The target was the small ribosomal subunit protein bS20 from Candidatus Uhrbacteria, possibly just one domain of it. The site was a largely helical surface where hydrophobic side chains lie among lysines and arginines.

Target sequence: MPNLKNAKKALKQSVARASRNKIVEANIDSMRRQFRKLLEAGKHEDASKLVRDLGKTLDKAVTKNVLKLNTAARIKSRTAIRLAKSMVK

The binder was a nanobody, starting from this sequence: QVQLQESGGGLVQAGGSLRLSCAASGSTEIFDVMGWYRQAPGKLRELVAAIGSNGGTDYADSVKGRFTISRDNAKNTVYLQMNSLKAEDTAVYYCNAVNFKRRKASVYWGQGTQVTVSS

In silico complex, binder last:
Amino acid sequence: MPNLKNAKKALKQSVARASRNKIVEANIDSMRRQFRKLLEAGKHEDASKLVRDLGKTLDKAVTKNVLKLNTAARIKSRTAIRLAKSMVK
Amino acid sequence: QVQLQESGGGLVQAGGSLRLSCAASGSTEIFDVMGWYRQAPGKLRELVAAIGSNGGTDYADSVKGRFTISRDNAKNTVYLQMNSLKAEDTAVYYCNAVNFKRRKASVYWGQGTQVTVSS
């Protein structure tokens, strides 16, 4: 028979990791929504600061294995491209 | 002052390949994002490909599978390998570099290099 103590411990640890990951993902989603609002309002300097903060948050998420490297890089590229396009006349 | 210098453009037959290079000078900082845009006559400038300092990439749908962006952070240089070129790839290709490490974002553009694809 499988060891029920080991299975219960593994489940508890898996639930704890999922909860922490959801908090990190929610923060990233919130920052991305705020970035889009700042661009729509034409607040390019505030959007630039938010891109720096988002970049740091994404890097930490990769270090904590919440996001894969390519996913973080893709988000960085998309936000940078949107900001760069908003500055082009 | 930061300058971006493109090279590698030219005339090529359809199905052919070109490799674009863009070297940045006047800065020792690694740019957060480098990329390539293109503009065909009568059209808006469009993104072709972008790459972050950590190697993450993004491509326009029209070039996926045919173009590959890469960078050499030590040389402050970004590359675009363009394979299976089509007539619709004809455009001026512009290098772009973006830095967000300072209070204000810095966005730099090259002068552009012509790519012409003939049938």

Residues are numbered sequentially along each chain, without an antibody scheme. All structures and outcomes came from computation, and none was measured experimentally.

Initially, binder Phe100 in CDR3 rested on target Val51, Ala80 and Leu83, while binder Asp58 in CDR2 formed a salt bridge with target Arg78. Each round changed the incumbent, the best design so far.

## Round 1

With Ile51Leu and Asp58Arg in CDR2, predicted affinity fell sharply. No reliable pose emerged. Binder Ile51 had only grazed the target, so the likelier cause was replacing the acid paired with target Arg78 by a repelling positive charge.

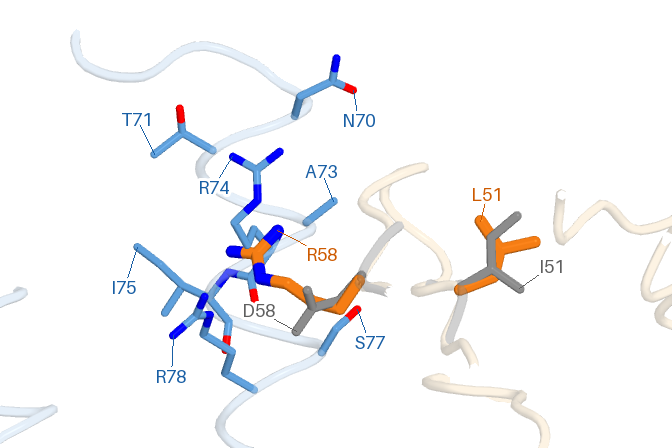
Asp58Arg and Ile51Leu overlaid on the earlier pose near target Ser77 and Arg78, with old side chains gray, new ones orange and target residues blue. Each close-up shows one of several predicted models, with close polar atoms joined by dashes; a bond that most other predictions lack is treated as absent in the text.

## Round 2

What Asn54Ser, Asp58Asn and Phe100His did to predicted binding was weaken it greatly. The binder had no convincing placement. Position 54 had been peripheral, but the other changes removed a salt-bridging charge and put a polar ring where hydrophobic packing had been. Either could have been responsible.

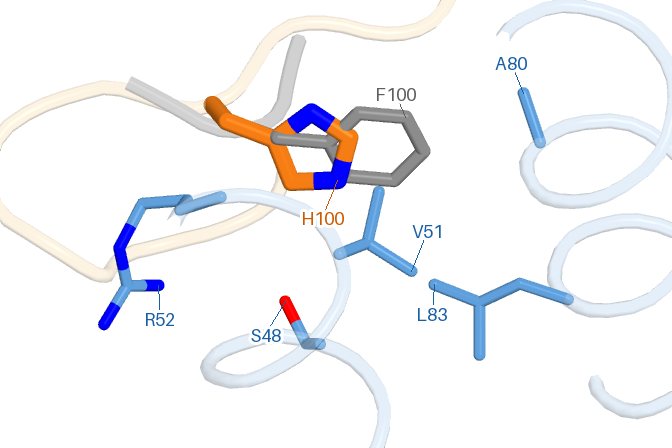
Phe100His overlaid on the earlier pose near target Val51, Ala80 and Leu83.

## Round 3

The effect of Phe100Ile and Lys101Gly in CDR3 was stronger predicted engagement. Isoleucine kept the ring's hydrophobic partners, added target Ser48 and made a backbone hydrogen bond to target Arg52. Where lysine had brushed that arginine, glycine's backbone bonded to Ser48.

Binder Val33 and Tyr37 gained packing on target Ala84 and Val88 respectively, and binder Asp58 now paired with target Lys85. A less bulky, less positive loop may have seated better. Both changes entered the incumbent.

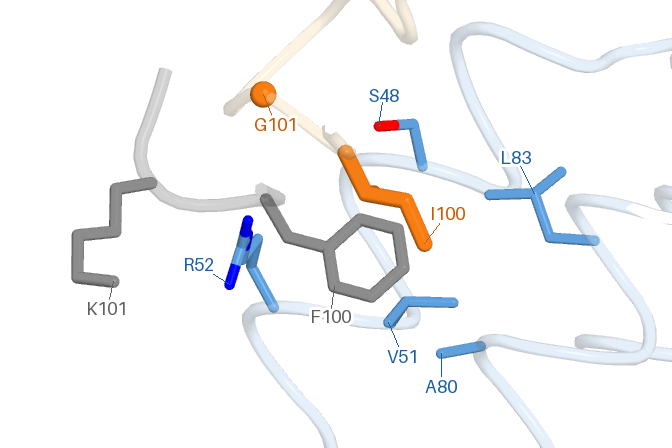
Phe100Ile and Lys101Gly with target Ser48, Val51, Arg52, Ala80 and Leu83.

## Round 4

With Ala50Leu and Asp58Asn, expected affinity dropped steeply. The model found no dependable pose. Leucine may have crowded target Ile81, where alanine had fitted, and neutral asparagine could not preserve the salt bridge to target Lys85.

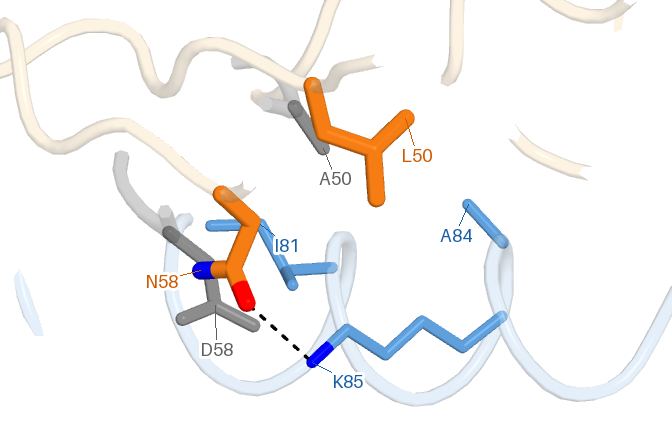
Ala50Leu and Asp58Asn with target Ile81, Ala84 and Lys85.

## Round 5

Gly52His and Ser53Gln in CDR2 greatly reduced predicted binding. Both original residues had skimmed target Ser77. Histidine packed on target Ala73 and Ser77, while glutamine found no lasting partner. The pose shifted, and despite new contacts elsewhere, the binder lost some packing on target Ile81, Ala84 and Val88. The ring may have wedged the surfaces out of register.

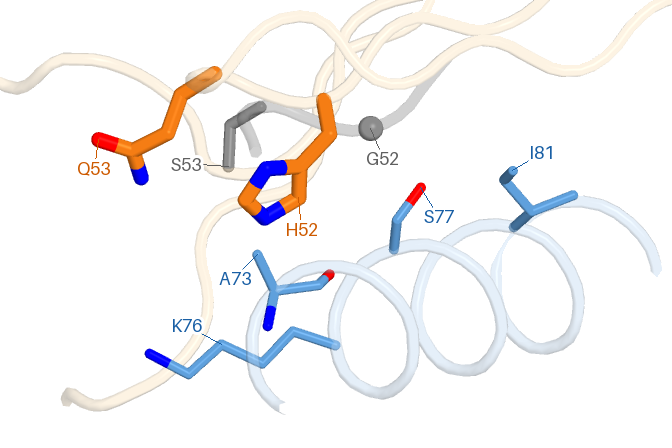
Gly52His and Ser53Gln with target Ala73, Lys76, Ser77 and Ile81.

## Round 6

The effect of Ile51Val, Gly52Lys and Asp58Gln was far weaker modelled engagement. No pose could be trusted. Beside the modest trim at 51, this put a long cation near target Ser77 and Ile81 and removed the charge facing target Lys85, both plausible liabilities.

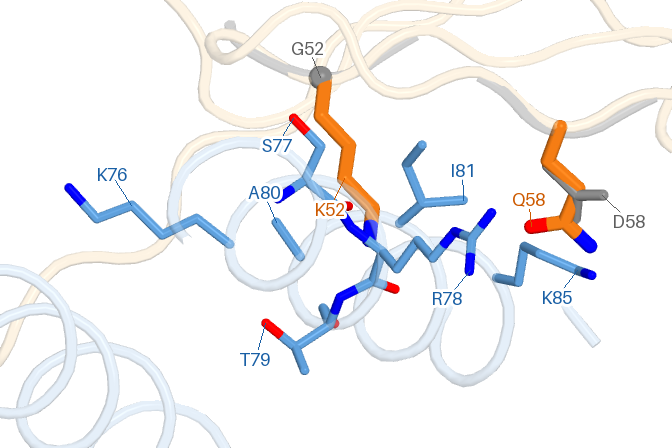
Asp58Gln and Gly52Lys overlaid on the earlier pose near target Ser77, Ile81 and Lys85.

## Round 7

With Gly52Met, Gly56Ala and Gly101Ser, predicted affinity fell a long way. The complex was left uncertain. Binder Gly56 and Gly101 had made backbone hydrogen bonds to target Ser77 and Ser48 respectively. Side chains could have disturbed those, or methionine may have been too large for position 52.

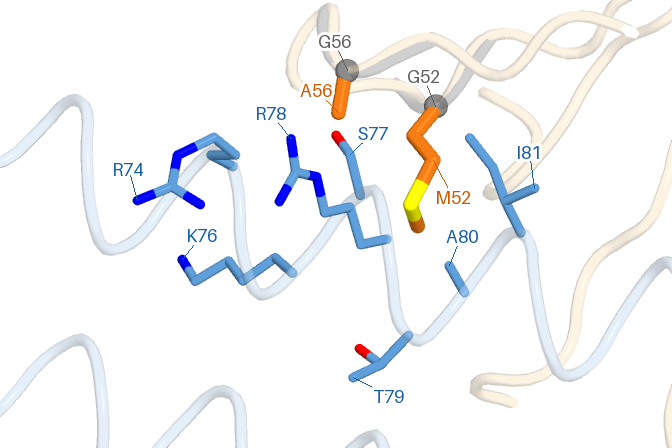
Gly52Met and Gly56Ala overlaid on the earlier pose near target Arg74, Ser77 and Ile81.

## Round 8

What Gly56Ser and Asp58Asn did to computed binding was cut it severely. Again there was no credible pose. The backbone bond to target Ser77 and the bridge to target Lys85 were both at stake, and their roles could not be separated here.

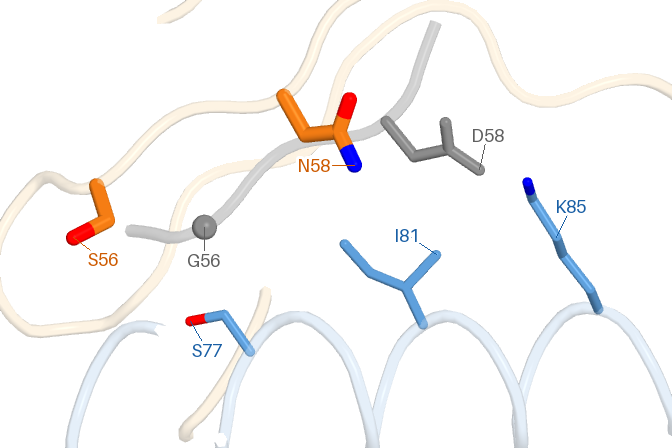
Asp58Asn and Gly56Ser with target Ser77, Ile81 and Lys85.

## Round 9

Gly52Pro, Thr57Tyr and Arg102Ser left predicted engagement much poorer. The binder adopted a different pose, with proline on target Ala73 and tyrosine's backbone bonded to target Asn70. Serine removed a positive charge near target Lys56, but its backbone bonded to target Arg52 instead of Lys49. These new contacts evidently did not compensate for the rearrangement.

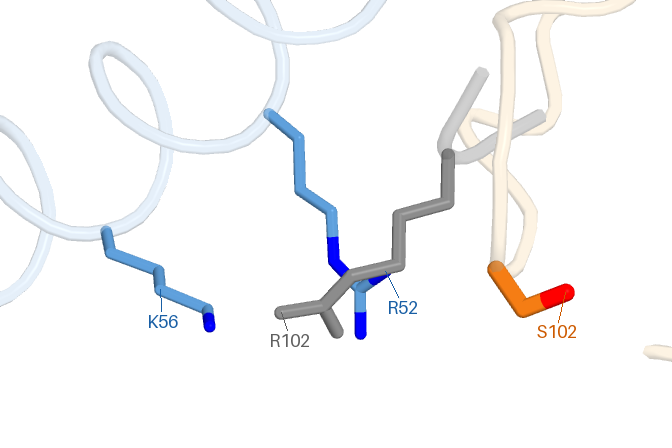
Arg102Ser with target Arg52 and Lys56.

## Round 10

With Asn54Tyr, Gly56Pro and Arg103Ser, expected affinity fell. Tyrosine extended the packing at 54 from target Ala73 to Leu69, and position 103 remained marginal. Proline, which has no amide hydrogen, lost the backbone bond to target Ser77. The pose shifted, and a new bridge from binder Asp32 to target Lys76 apparently could not offset packing lost on target Ile81, Ala84 and Val88.

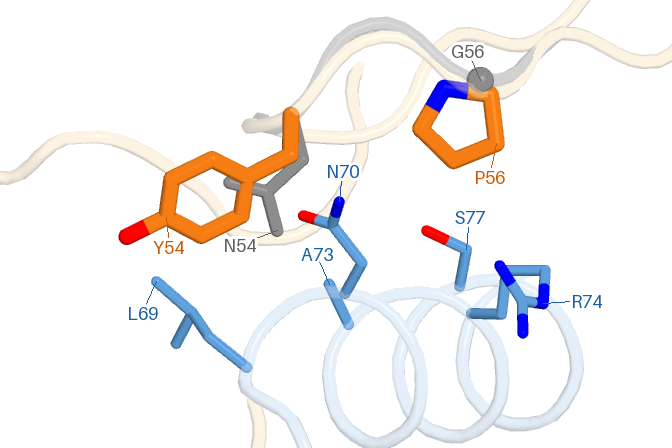
Asn54Tyr and Gly56Pro with target Leu69, Ala73 and Ser77, the old binder overlaid on the new pose.

## Round 11

What Ile51Leu, Ile100Arg and Arg103Ser did to predicted binding was reduce it drastically. No reliable complex formed in the model. Positions 51 and 103 had made only glancing contacts, so suspicion fell on forcing a charge against target Val51, Ala80 and Leu83.

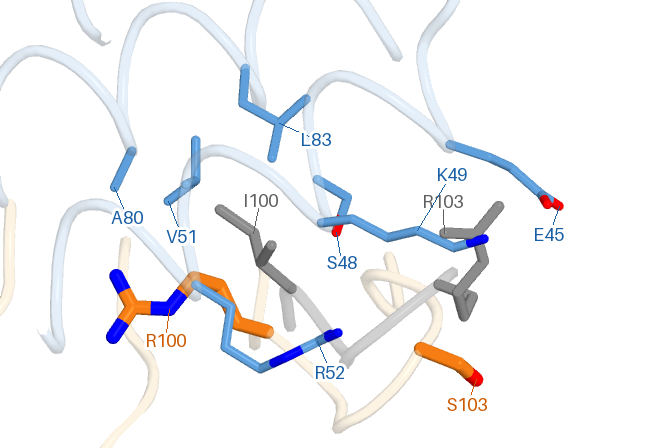
Ile100Arg and Arg103Ser with target Glu45, Val51, Ala80 and Leu83.

## Round 12

Asn54Leu and Arg103Asp had essentially no effect on modelled engagement. Leucine kept the contact with target Ala73 and added Lys76. Aspartate, like arginine, merely skirted target Glu45 and Ser48, and also brushed Lys49. Tolerance of a charge reversal suggested that 103 contributed little. Neither change was kept.

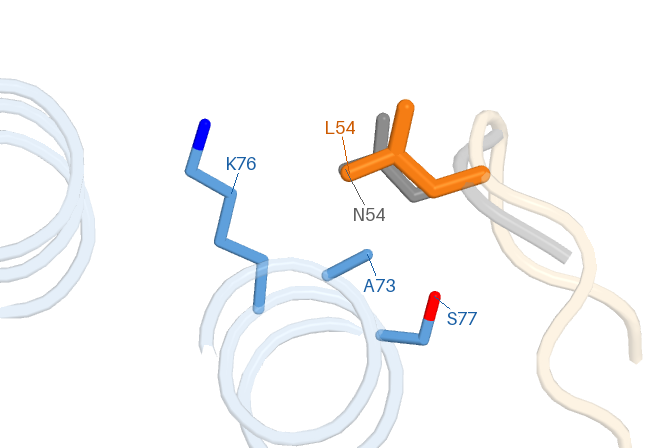
Asn54Leu with target Ala73, Lys76 and Ser77.

## Round 13

With Asp32Lys, Gly56Ser and Gly101Arg, predicted affinity declined. Position 32 in CDR1 stayed marginal, and arginine kept the backbone bond to target Ser48. Serine lost its predecessor's bond to target Ser77. Binder Asn54 gained hydrogen bonds, but binder Ala50 left target Ile81 and binder Ile100 lost its bond to target Arg52. Since a pose survived with Ser56, Asp58Asn looked the likelier culprit in round 8.

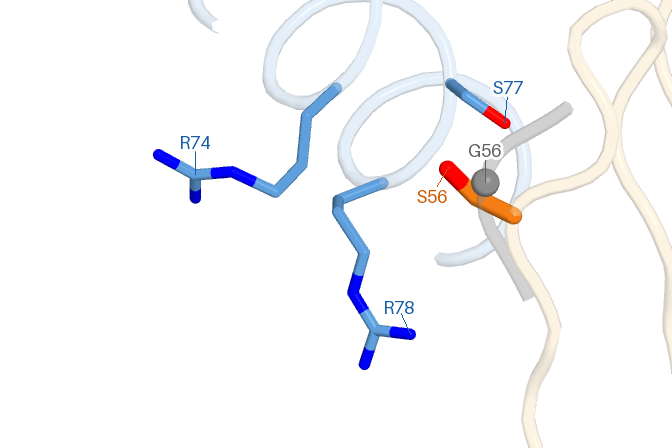
Gly56Ser with target Arg74, Ser77 and Arg78.

## Round 14

Gly55Arg and Val98Gly weakened computed binding greatly. The binder's placement became uncertain. Glycine removed the CDR3 side chain resting on target Ala84, while arginine brought positive charge near target Ser77, on an already basic helix. Either might have hurt.

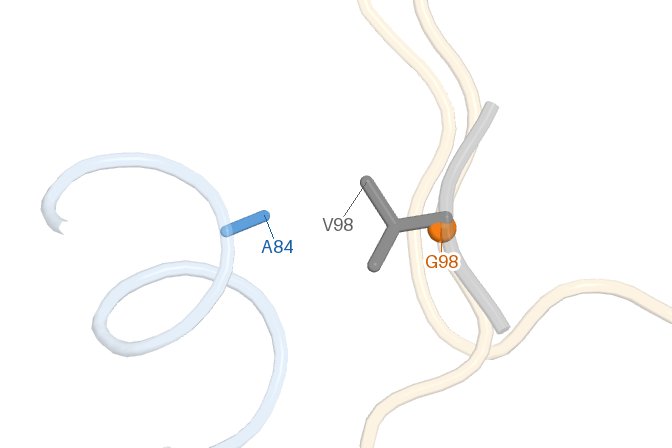
Val98Gly with target Ala84.

## Round 15

The effect of Gly52Ser and Gly55Leu was stronger predicted engagement. Where glycine had hardly reached, serine hydrogen-bonded to target Ser77 and packed on it and Ile81. Leucine stayed peripheral, and binder Asn54 gained packing on target Lys76. The contacts pointed to serine, small enough to fit and able to bond, though it was not tested alone. Both changes joined the incumbent.

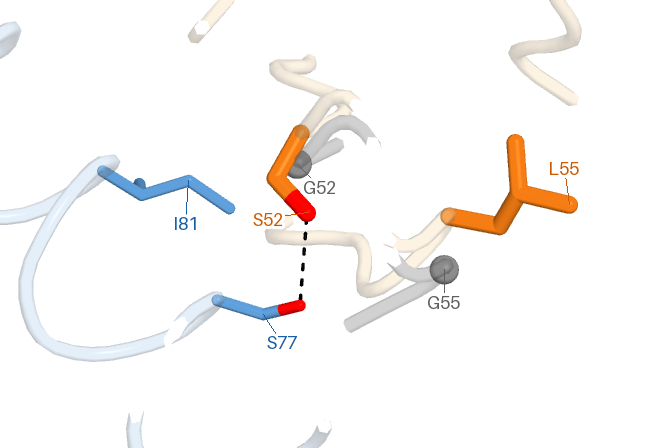
Gly52Ser and Gly55Leu with target Ser77 and Ile81.

## Round 16

With Gly56Tyr, Lys104Gly and Ala105Pro, predicted affinity rose. Tyrosine exchanged the backbone bond to target Ser77 for packing along target Ala73, Arg74 and Ser77, plus a hydrogen bond to the backbone of target Asn70. Proline kept alanine's contact with target Met87 and added His44.

Position 104 remained marginal, and binder Asn54 lost target Lys76. Broader coverage by both loops probably outweighed that loss. All three changes were carried forward.

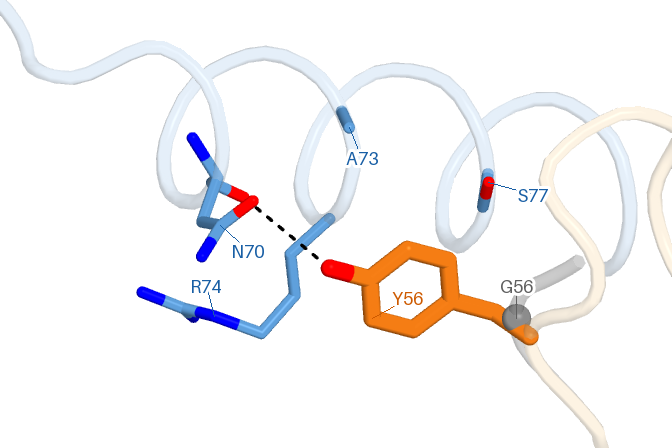
Gly56Tyr with target Asn70, Ala73, Arg74 and Ser77.

## Round 17

What Thr57Leu and Asp58Ile did to expected binding was reduce it. Leucine lost threonine's faint contact with target Ile81. Isoleucine packed on that residue but gave up the bridge to target Lys85. Binder Tyr56 reached target Arg78 while losing Asn70 and Ala73, and binder Ser52 lost Ile81. Hydrophobic contact seemed a poor substitute for the charge pair.

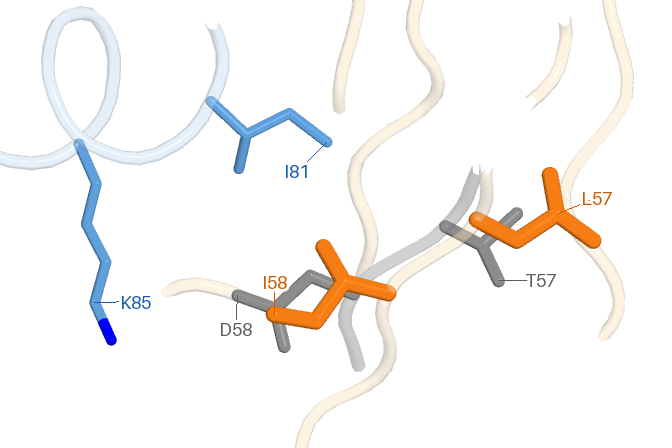
Asp58Ile and Thr57Leu with target Ile81 and Lys85.

## Round 18

Val33Phe and Arg103Lys made modelled engagement far weaker. No convincing pose remained. The change at 103 was conservative and peripheral, whereas binder Val33 had nestled against target Ala80, Ile81 and Ala84, probably leaving no room for a ring.

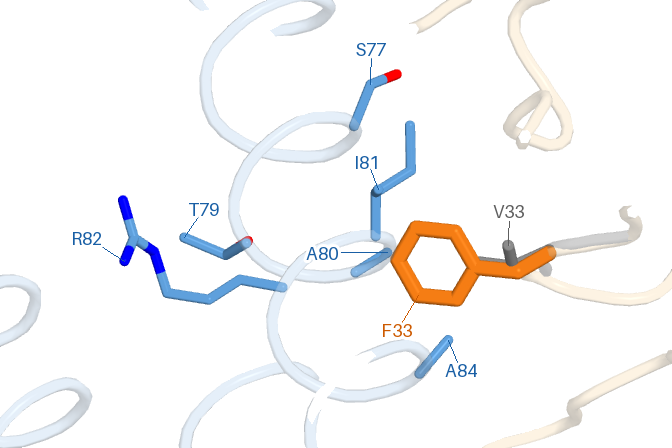
Val33Phe overlaid on the earlier pose near target Ala80, Ile81 and Ala84.

## Round 19

With Ser52Leu, Ile100Asn and Arg103Asn, predicted affinity dropped sharply. The model gave no dependable pose. Leucine removed the hydroxyl bonded to target Ser77, and asparagine at 100 put a polar group against the hydrophobic patch, either probably mattering more than position 103.

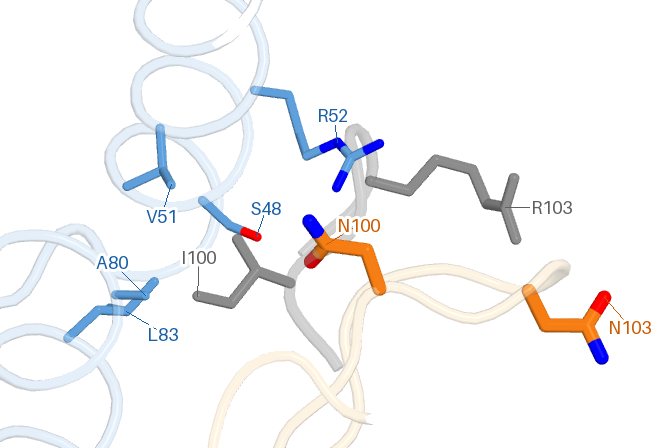
Ile100Asn and Arg103Asn overlaid on the earlier pose near target Ser48, Val51, Ala80 and Leu83.

## The final design

The best design came from round 16 and carried Gly52Ser, Gly55Leu, Gly56Tyr, Phe100Ile, Lys101Gly, Lys104Gly and Ala105Pro. It was predicted to bind far better than the start, with a confidently modelled interface.

Final sequence: QVQLQESGGGLVQAGGSLRLSCAASGSTEIFDVMGWYRQAPGKLRELVAAISSNLYTDYADSVKGRFTISRDNAKNTVYLQMNSLKAEDTAVYYCNAVNIGRRGPSVYWGQGTQVTVSS

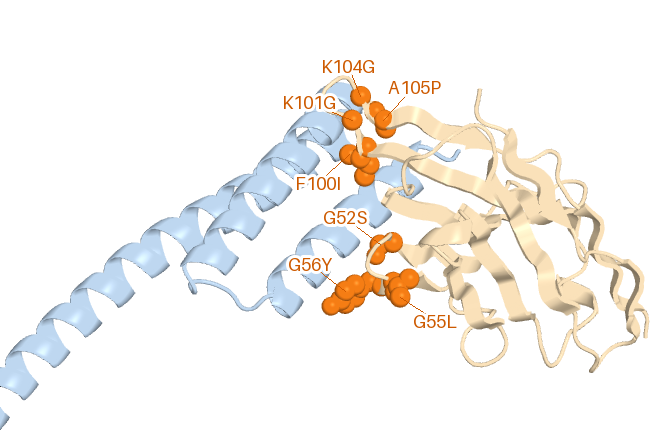
The whole final complex, with the target pale blue, the binder pale orange and side chains that differ from the start as orange spheres.

The predictions favored a closely fitted hydrophobic core: binder Ile100 on target Val51, Ala80 and Leu83, and compact valines at binder 33 and 98 around target Ala84. Binder Pro105 and Val107 covered target Met87, and framework Tyr37 and Trp109 covered target Val88.

In CDR2, they favored a small hydrogen-bonding residue at 52 facing target Ser77, tyrosine at 56 reaching target Asn70, and an acid at 58 paired with target Lys85. Binder Asp32 and Arg102 added salt bridges to target Arg52 and Asp53 respectively, while position 103 appeared permissive.

Because changes always came in groups, individual roles remain inferences. With that caution, the predictions argued against bulk at 33, large side chains or proline at 52, polar or charged residues at 100, and removing the negative charge at 58.